# Reading a Binder Interface, One Change at a Time

The target is a general stress protein FMN-binding split barrel domain-containing protein from Bacteroidota. Proteins of this fold typically bind a flavin cofactor.

Target sequence: MKLTNAAREIMSAAGTCALITLDEEGRPRVRAMDPFAPEGDFTVWFGTNSKSRKVNQIENDPRVTLYYLDGDASGYVMIHGTAQLINDPFEKEKRWKDAWEAFYKDKTEDYLLIKVSPIWMEVSSTSRGIYGDTITWQPPKVLFESVP

The binder is a 75-residue minibinder. Its opening loop runs along the target's strand residues Arg29 to Met33 and the loop that follows them, while its first helix lies over Thr16 to Ala18, Tyr67 and Leu69. Target helix residues Trp100 and Phe103 border the same site.

Starting binder sequence: GGFGFGFDVDFDDIGELEKYLIDFKDPKYAESFLAFLLSALKMAKVLGFKKAYEELKEFIKKFMKKNGINIKVKF

Predicted structure:
């Protein structure tokens, strides 16, 4: 799958993404996150502060967007998905890194996982020859979620 | 990319980063965190978060000094 291979390359090379959540008024809020590499199905995991406002926002509205810049600014990957907050000790220990002690005073109480399950993504990369539609400029799209 | 530092830079509140102005002691972790901060700075610029960009730039300078990182960085 050529489009998904390009997306995976862009995401891996970026090393950072924007996580976009919705506040209580439905307005987008943005921060830079250091995600784990996408899983085979493009599930994306983050570690985060359990008391942060992004966690409250996800609790209220789980719709999120991930945005990854292509390394030479020639494009991007944008993922629309659903976030779940995961406090399972097994999943948290599996992903824990010792360097994270600098960020999480109480590993049990202050550290939480975000699991983003993708619904669809857009891929654009002029350096890879991935262009939008010449009329609408809409980038190519990959669908993940089955219709209910 | 994809290391998963378990951290974020909140573009609405860069001031929260000041409590993380620490000396990691291990150059590997300090360099990895700097790489993340520089990526976040680029993101702030591309997405048009001008105030966050300037504040994060100043934090990165402080972080480099605190951790003894002397490489030249283009902002």
């Amino acid at each position: 799958m050529k489009l998904t291979n390009a997306a995976r390359e862009i995401m891996s090379a970026a090393g950072t993404c924007a996580l976009i959540t919705l506040d209580e008024e439905g307005r987008p809020r943005v921060r830079a996150m250091d995600p784990f590499a996408p899983e085979g199905d493009f599930t994306v995991w983050f570690g985060t502060n359990s008391k942060s406002r992004k966690v409250n926002q996800i609790e209220n509205d789980p719709r999120v967007t991930l945005y990854y810049l292509d390394g030479d600014a020639s494009g991007y990957v944008m993922i629309h998905g659903t976030a779940q907050l995961i406090n399972d000790p097994f999943e948290k220990e599996k992903r824990w890194k010792d360097a994270w002690e600098a960020f999480y005073k109480d590993k049990t109480e202050d550290y939480l996982l975000i699991k983003v399950s993708p619904i669809w993504m857009e891929v654009s990369s002029t350096s890879r020859g991935i262009y939008g539609d010449t009329i609408t400029w809409q980038p190519p799209k990959v669908l993940f979620e089955s219709v209910p | 990319g994809g290391f998963g530092f378990g951290f974020d830079v909140d573009f609405d509140d860069i001031g929260e980063l000041e409590k993380y102005l620490i000396d990691f002691k291990d150059p590997k972790y300090a360099e990895s965190f700097l790489a993340f901060l520089l990526s976040a700075l680029k993101m702030a610029k591309v997405l048009g978060f001008k105030k966050a960009y300037e504040e994060l730039k100043e934090f990165i300078k402080k972080f480099m000094k605190k951790n003894g990182i002397n490489i030249k960085v283009k902002f």

All structures here are computed, and every verdict on binding comes from a predicted score for the interface, not from an experiment. The starting design is the first parent sequence; a mutant replaces it only when it is predicted to bind better.

## The opening loop

Can the mutant with leucine in place of Phe7 and proline in place of Lys42 out-bind the parent sequence? In the parent, binder Phe7 lies against target Phe103 and pairs backbone to backbone with Asp34. Lys42, on the first helix, touches Leu69 and hydrogen-bonds through its side chain to the backbone of Gly71.

Result: No, it is predicted to fall short, and the parent stays. Leu7 still meets Phe103 but loses the Asp34 bond, and Pro42 only grazes Leu69. One likely factor is that proline's side chain cannot hydrogen-bond as lysine's does.

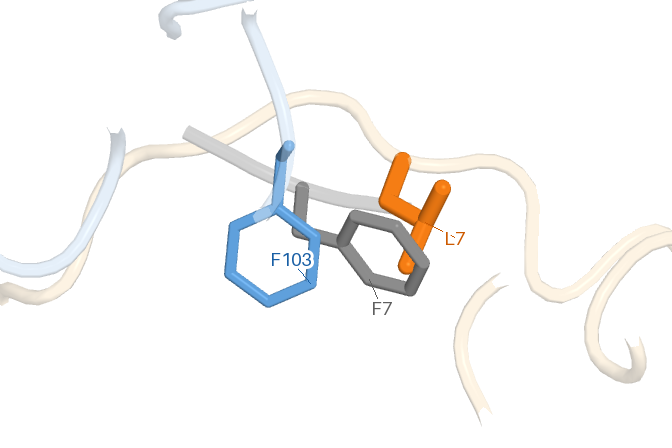
Leucine in place of binder Phe7 (old side chain gray, new one orange), beside target Phe103 in blue. Each close-up shows one of several predicted models, with close polar atoms joined by dashes; a bond that most other predictions lack is treated as absent in the text.

Is the mutant with valine in place of Phe11 and tyrosine in place of Ile22 worth pursuing for binding? Phe11 covers the target's Val30 and Ala32. Ile22, also in a loop, makes only slight contact with Ala102.

Result: No, it is predicted to bind far worse, so the parent is kept. The model cannot place either new side chain with confidence. Valine is much smaller than phenylalanine, which may weaken the hold on Val30 and Ala32, but Tyr22 could share the blame.

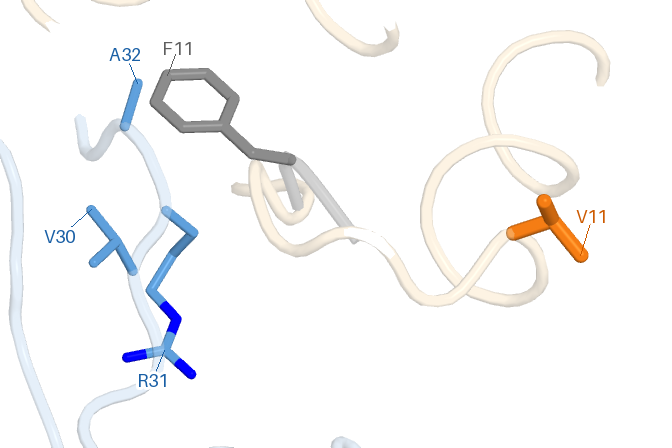
Valine in place of binder Phe11, laid onto the earlier design's pose, with target Val30, Arg31 and Ala32.

Should you expect histidine in place of Gly6, together with tryptophan in place of Phe11, to boost binding? Gly6 has no side chain to offer, but its backbone hydrogen-bonds to target Tyr104. Phe11 is again the residue over Val30 and Ala32.

Result: No, expect a predicted decline; the parent is unchanged. His6 reaches Met33, Thr48 and the backbone of Gly47, and Trp11 keeps Val30 and Ala32 while adding a backbone pairing with Val30. With so many contacts gained, the contacts do not explain the loss.

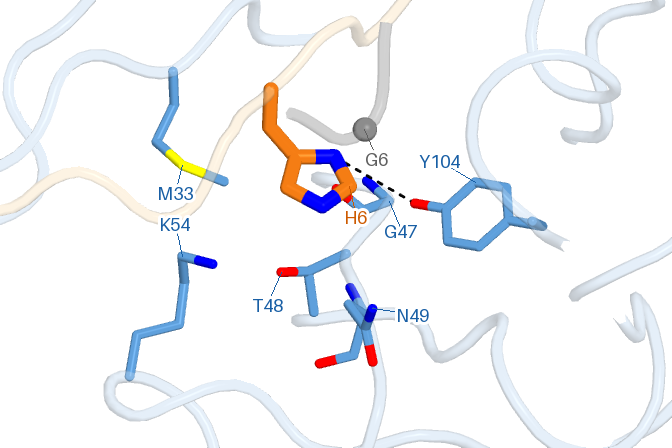
Histidine in place of binder Gly6, the old binder laid onto the new pose, near target Met33, Gly47, Thr48 and Tyr104.

Does the mutant with leucine in place of Phe3 and glutamine in place of Asp12 stick better to the target? Phe3 lightly touches Asp34, Pro35, Phe36 and Lys97. Asp12 forms a salt bridge with target Arg29.

Result: Yes, predicted binding improves, and this mutant becomes the parent sequence. Leu3 still makes only light contact. Gln12 gives up the salt bridge but rests against Arg29, and its side chain hydrogen-bonds to the backbone of Pro28 and Val30. Those bonds may help, though the two changes are not separated.

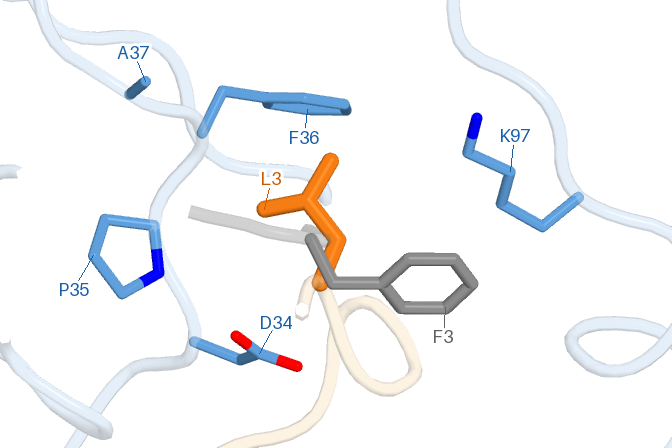
Leucine in place of binder Phe3, near target Asp34, Phe36 and Lys97.

## The first helix and the loop's leading end

How should the mutant with leucine in place of Tyr29 and proline in place of Ala40 be ranked against the parent sequence? Both residues sit on the first helix. Tyr29 lies against target Ala99, and Ala40 lightly touches Ala32.

Result: Below the parent, by prediction, so the parent stays. Leu29 loses Ala99 and just brushes Phe103, while Pro40 gains a firmer contact with Ala32. Proline tends to disrupt helices, a possible cost here, but the pair cannot be pulled apart.

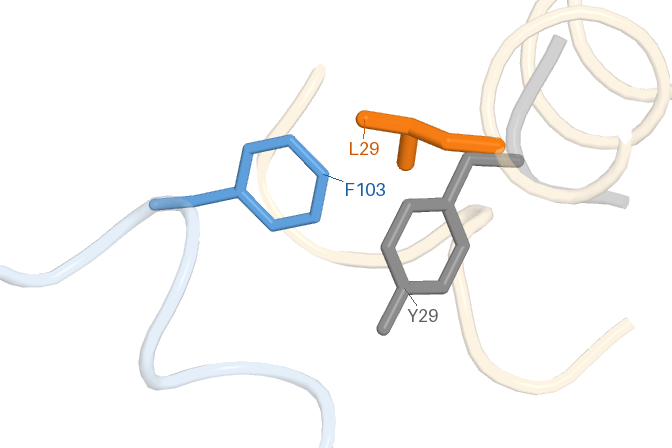
Leucine in place of binder Tyr29, the old binder laid onto the new pose, near target Phe103.

Does phenylalanine in place of Leu3, with alanine in place of Met43, reduce binding to the target? Leu3 makes light contact with Asp34, Phe36 and Lys97. Met43, on the helix, sits against target Ala18.

Result: Yes, the predicted reduction is large, and the parent is retained. Phe3 makes the same kind of light contact as Leu3, whereas Ala43 has no steady contact at all. Alanine is probably too short to fill methionine's place, though no mutant here tests it alone.

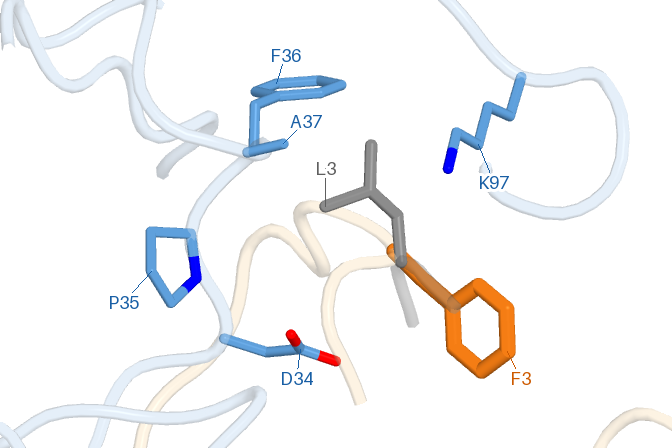
Phenylalanine in place of binder Leu3, near target Asp34, Pro35, Phe36 and Lys97.

Can the mutant with lysine in place of both Leu3 and Leu47 out-bind the parent sequence? Leu3 has its light contacts around Asp34 and Lys97. Leu47, further along the helix, rests on target Tyr67.

Result: No, it is predicted to fall far short; the parent remains. Neither lysine settles into a trustworthy position. Putting a charge where leucine met Tyr67 is a plausible cause, as is placing a positive charge near the target's own Lys97.

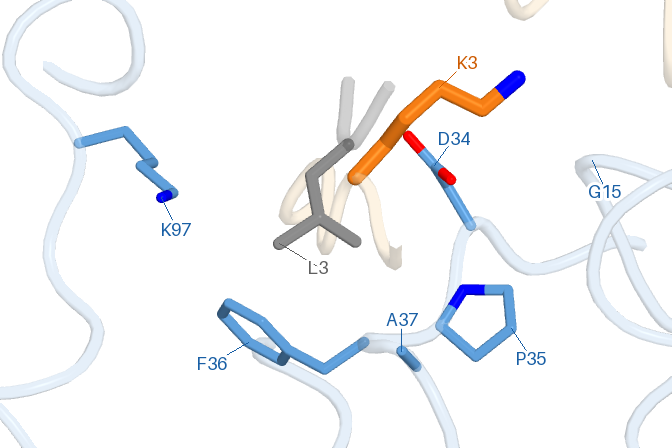
Lysine in place of binder Leu3, near target Asp34, Phe36 and Lys97.

## The middle of the loop and the helix face

Is the mutant with proline in place of Gly6 worth pursuing for binding? This is a single change. Gly6 contributes a backbone hydrogen bond to target Tyr104 and nothing from a side chain.

Result: Yes, it is predicted to bind better, and it becomes the parent sequence. Pro6 now lies against Gly47, Trp100, Phe103 and Tyr104. A compact, nonpolar ring probably suits these aromatic neighbors, and the gain belongs to this change alone.

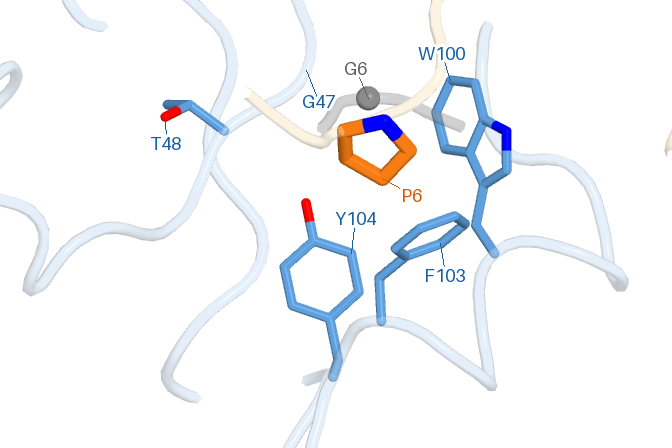
Proline in place of binder Gly6, near target Gly47, Trp100, Phe103 and Tyr104.

Should you expect tryptophan in place of Phe7, together with leucine in place of Asp13, to boost binding? Phe7 sits against target Phe103, and Asp13 forms a salt bridge with Arg53.

Result: No, expect a steep predicted decline; the parent stays. Trp7 leaves Phe103, keeping only a backbone hydrogen bond to Lys54, and Leu13 rests on Arg29 instead of pairing with Arg53. Tryptophan may simply be too bulky for Phe7's place, but Leu13 may also contribute.

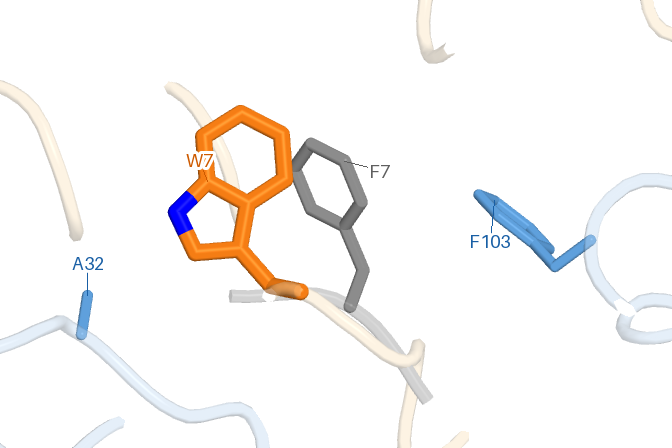
Tryptophan in place of binder Phe7, near target Ala32 and Phe103.

Does the mutant with glutamate in place of Asp8 and leucine in place of Met43 stick better to the target? Asp8 touches Arg31, Met33 and Lys54, with a salt bridge to Lys54. Met43 contacts Thr16, Cys17 and Ala18.

Result: Yes, predicted binding improves, and this mutant is the new parent sequence. Glu8 forms salt bridges with both Arg31 and Lys54, and Leu43 meets Cys17, Ala18 and Tyr67. Glutamate's longer side chain may help it reach both positive charges, but the credit is shared between the changes.

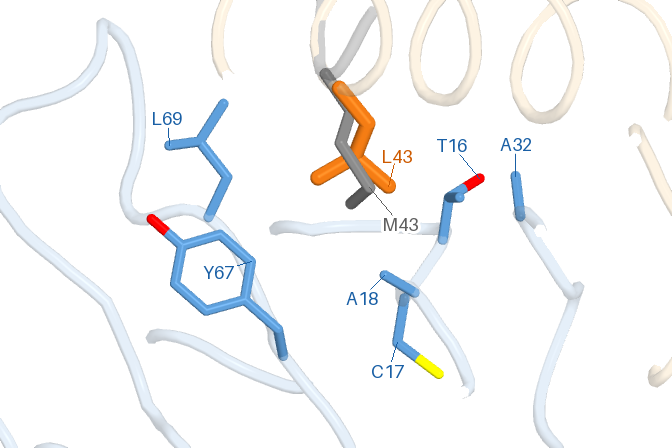
Leucine in place of binder Met43, near target Thr16, Cys17, Ala18 and Tyr67.

How should the mutant with arginine in place of Phe11 and threonine in place of Phe36 be ranked against the parent sequence? Phe11 covers Val30 and Ala32. Phe36, on the helix, spans Thr16, Ala32, Met33 and Asp34.

Result: Far below the parent, by prediction, so the parent is kept. Arg11 finds no steady contact, and Thr36 keeps only Asp34, adding a side-chain hydrogen bond there. Swapping two large nonpolar side chains for polar ones likely costs much of the contact with the target's nonpolar surface.

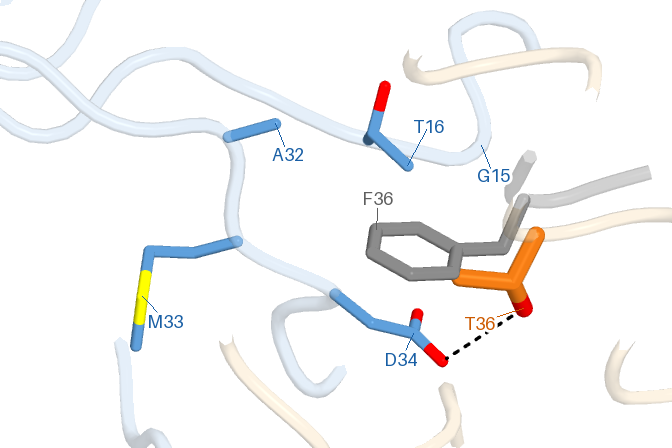
Threonine in place of binder Phe36, near target Thr16, Ala32, Met33 and Asp34.

## The charged end of the loop and the helix beside it

Does methionine in place of Gln12 reduce binding to the target? Gln12 rests against Arg29, and its side chain hydrogen-bonds to the backbone of Val30.

Result: No, predicted binding holds, about level; the parent is not replaced. Met12 gives up the hydrogen bond but touches both Arg29 and Val30. The added nonpolar contact may offset the lost bond.

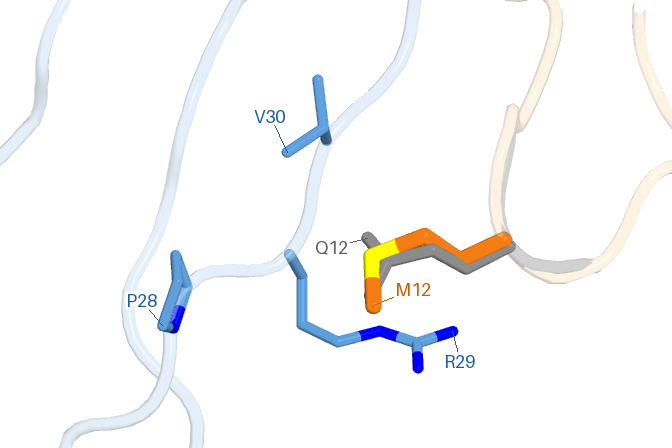
Methionine in place of binder Gln12, near target Pro28, Arg29 and Val30.

Can the mutant with tyrosine in place of Asp13 and alanine in place of Tyr29 out-bind the parent sequence? Asp13 forms a salt bridge with target Arg53. Tyr29 sits against Lys97 and Ala99.

Result: No, it roughly ties in the prediction, and the parent stays. Tyr13 lies against Arg53 without the salt bridge, and Ala29 barely reaches Ala99. Tyrosine's ring may make up for part of the loss, but the pair hides what each change does.

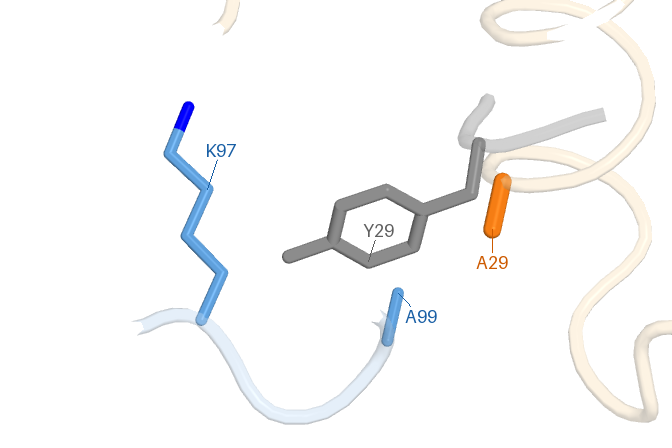
Alanine in place of binder Tyr29, near target Lys97 and Ala99.

Is the mutant with asparagine in place of Phe36 worth pursuing for binding? This time the position changes alone. Phe36 touches Thr16, Ala32, Met33 and Asp34.

Result: No, it is predicted to bind worse, so the parent is retained. Asn36 keeps Thr16 and Asp34 and hydrogen-bonds to Asp34, but loses Ala32 and Met33. The new polar bond probably does not repay the lost nonpolar contact.

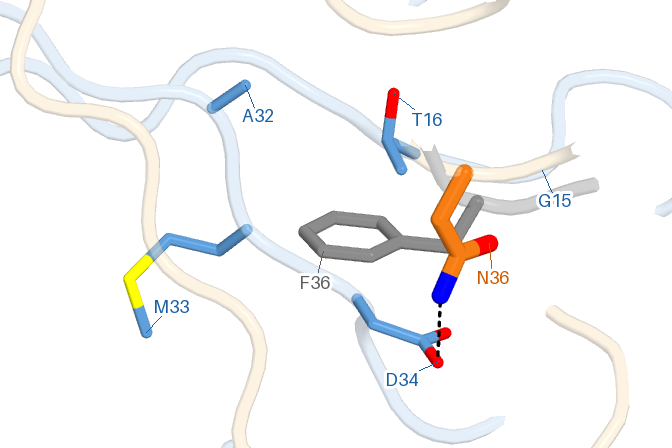
Asparagine in place of binder Phe36, near target Thr16, Ala32, Met33 and Asp34.

## Loop and helix together

Should you expect aspartate in place of both Pro6 and Gln12 to boost binding? Pro6 lies against Gly47, Trp100, Phe103 and Tyr104. Gln12 contacts Arg29 and the backbone of Val30.

Result: No, expect a large predicted decline; the parent remains. Asp12 gains a salt bridge with Arg29, yet Asp6 keeps only Tyr104 from the old set and adds Thr48. A charged side chain is likely a poor substitute beside Trp100 and Phe103, though this pair alone cannot prove it.

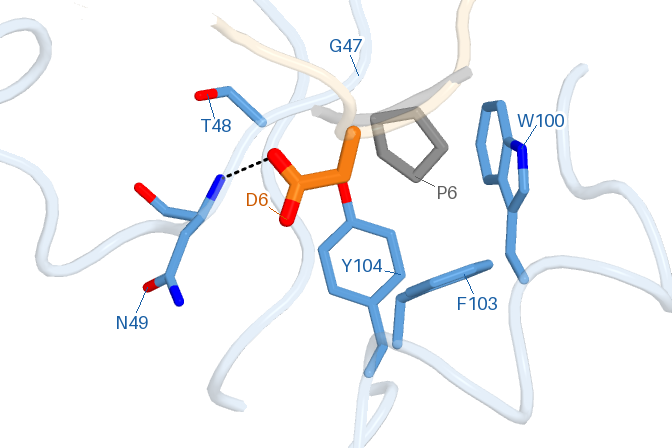
Aspartate in place of binder Pro6, near target Gly47, Trp100, Phe103 and Tyr104.

Does the mutant with tryptophan in place of Phe11 and glycine in place of Val46 stick better to the target? Phe11 covers Val30 and Ala32 and pairs with Val30 through its backbone. Val46, on the helix, touches Leu69.

Result: No, predicted binding becomes far worse, and the parent stays. Trp11 still covers Val30 and Ala32, and adds Arg31, but loses the backbone pairing. Gly46 has no side chain with which to hold Leu69, a likely part of the loss.

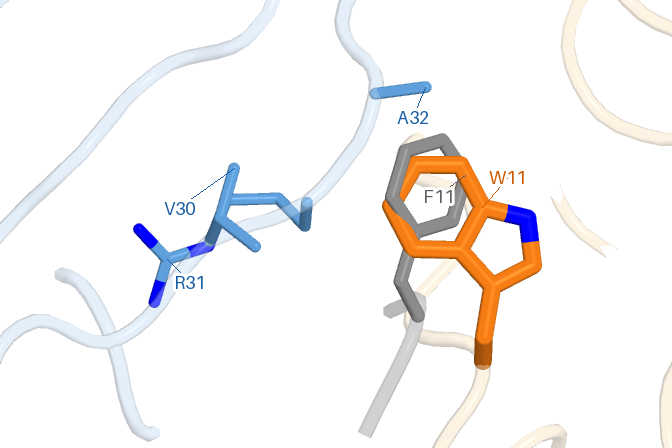
Tryptophan in place of binder Phe11, near target Val30, Arg31 and Ala32.

How should the mutant with lysine in place of Tyr20 and tyrosine in place of Leu43 be ranked against the parent sequence? Tyr20 lightly touches Phe103. Leu43 contacts Cys17, Ala18 and Tyr67.

Result: About level with the parent, by prediction, so the parent is kept. Lys20 has no steady contact. Tyr43 holds all of leucine's partners, adds Thr16, Tyr68 and Leu69, and hydrogen-bonds to the backbone of Thr16 and Leu69. The contacts do not explain why so much added touch brings no gain.

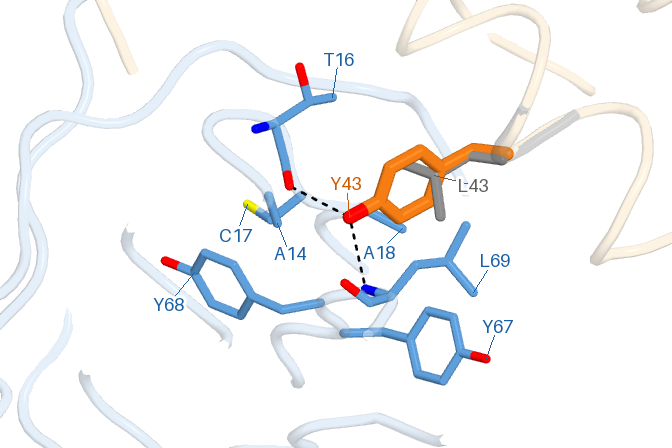
Tyrosine in place of binder Leu43, near target Thr16, Cys17, Ala18, Tyr67 and Leu69.

Does aspartate in place of Pro6, now without a partner, reduce binding to the target? Pro6 still lies against Gly47, Trp100, Phe103 and Tyr104.

Result: Yes, the predicted reduction is large, and the parent stands. Asp6 makes only faint contact with Thr48, Asn49 and Tyr104. Since this change is enough by itself, the likely reason is that a charged group cannot replace proline's nonpolar contact with Trp100 and Phe103.

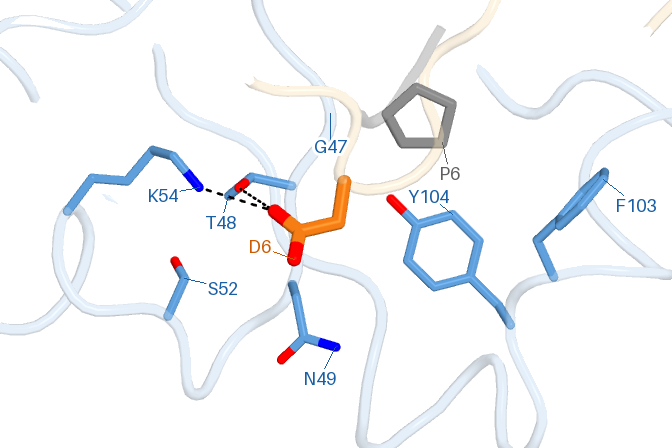
Aspartate in place of binder Pro6, near target Thr48, Asn49, Phe103 and Tyr104.

The best design overall is therefore the last parent sequence, which carries Leu3, Pro6, Glu8, Gln12 and Leu43. It is predicted to bind far better than the starting design.

Final binder sequence: GGLGFPFEVDFQDIGELEKYLIDFKDPKYAESFLAFLLSALKLAKVLGFKKAYEELKEFIKKFMKKNGINIKVKF

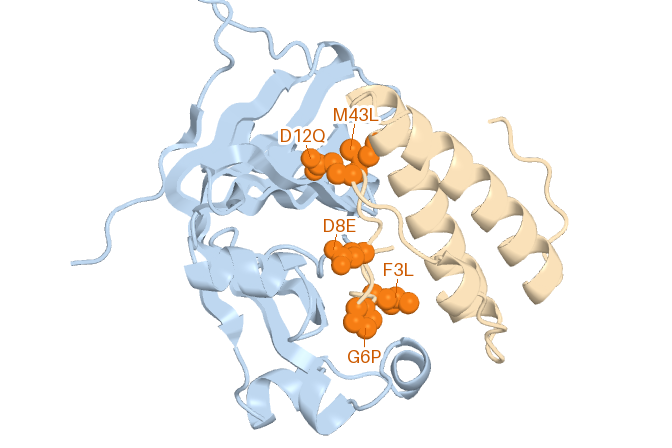
The whole final complex, target pale blue and binder pale orange, with side chains that differ from the start as orange spheres.

## What this target wants from a binder

The clearest predicted lessons come from single changes. At position 6, beside Trp100 and Phe103, the predictions favor proline over glycine and strongly disfavor aspartate. At position 36, over Ala32 and Met33, they favor phenylalanine over asparagine. At position 12, glutamine and methionine come out level, so contact with Arg29 and Val30 can apparently be made in either style.

Other lessons come from paired changes and deserve more caution. Phenylalanine looks best at position 7, against Phe103, and at position 11, over Val30 and Ala32; every mutant altering either is predicted to bind worse. Position 43 seems to want a side chain with some reach: leucine and tyrosine do well, while alanine appears in a poor pair. Nonpolar residues at 46 and 47, facing Leu69 and Tyr67, also look worth keeping. Near Arg31 and Lys54, an acid at position 8 suits the charges, and glutamate appears in an improved pair. Positions 13 and 29 look more forgiving, since tyrosine and alanine there together hold level.

What the predictions advise against is charge beside the aromatic residues, polar replacements for the large nonpolar side chains at 11 and 36, and counting contacts as if each new one were a gain.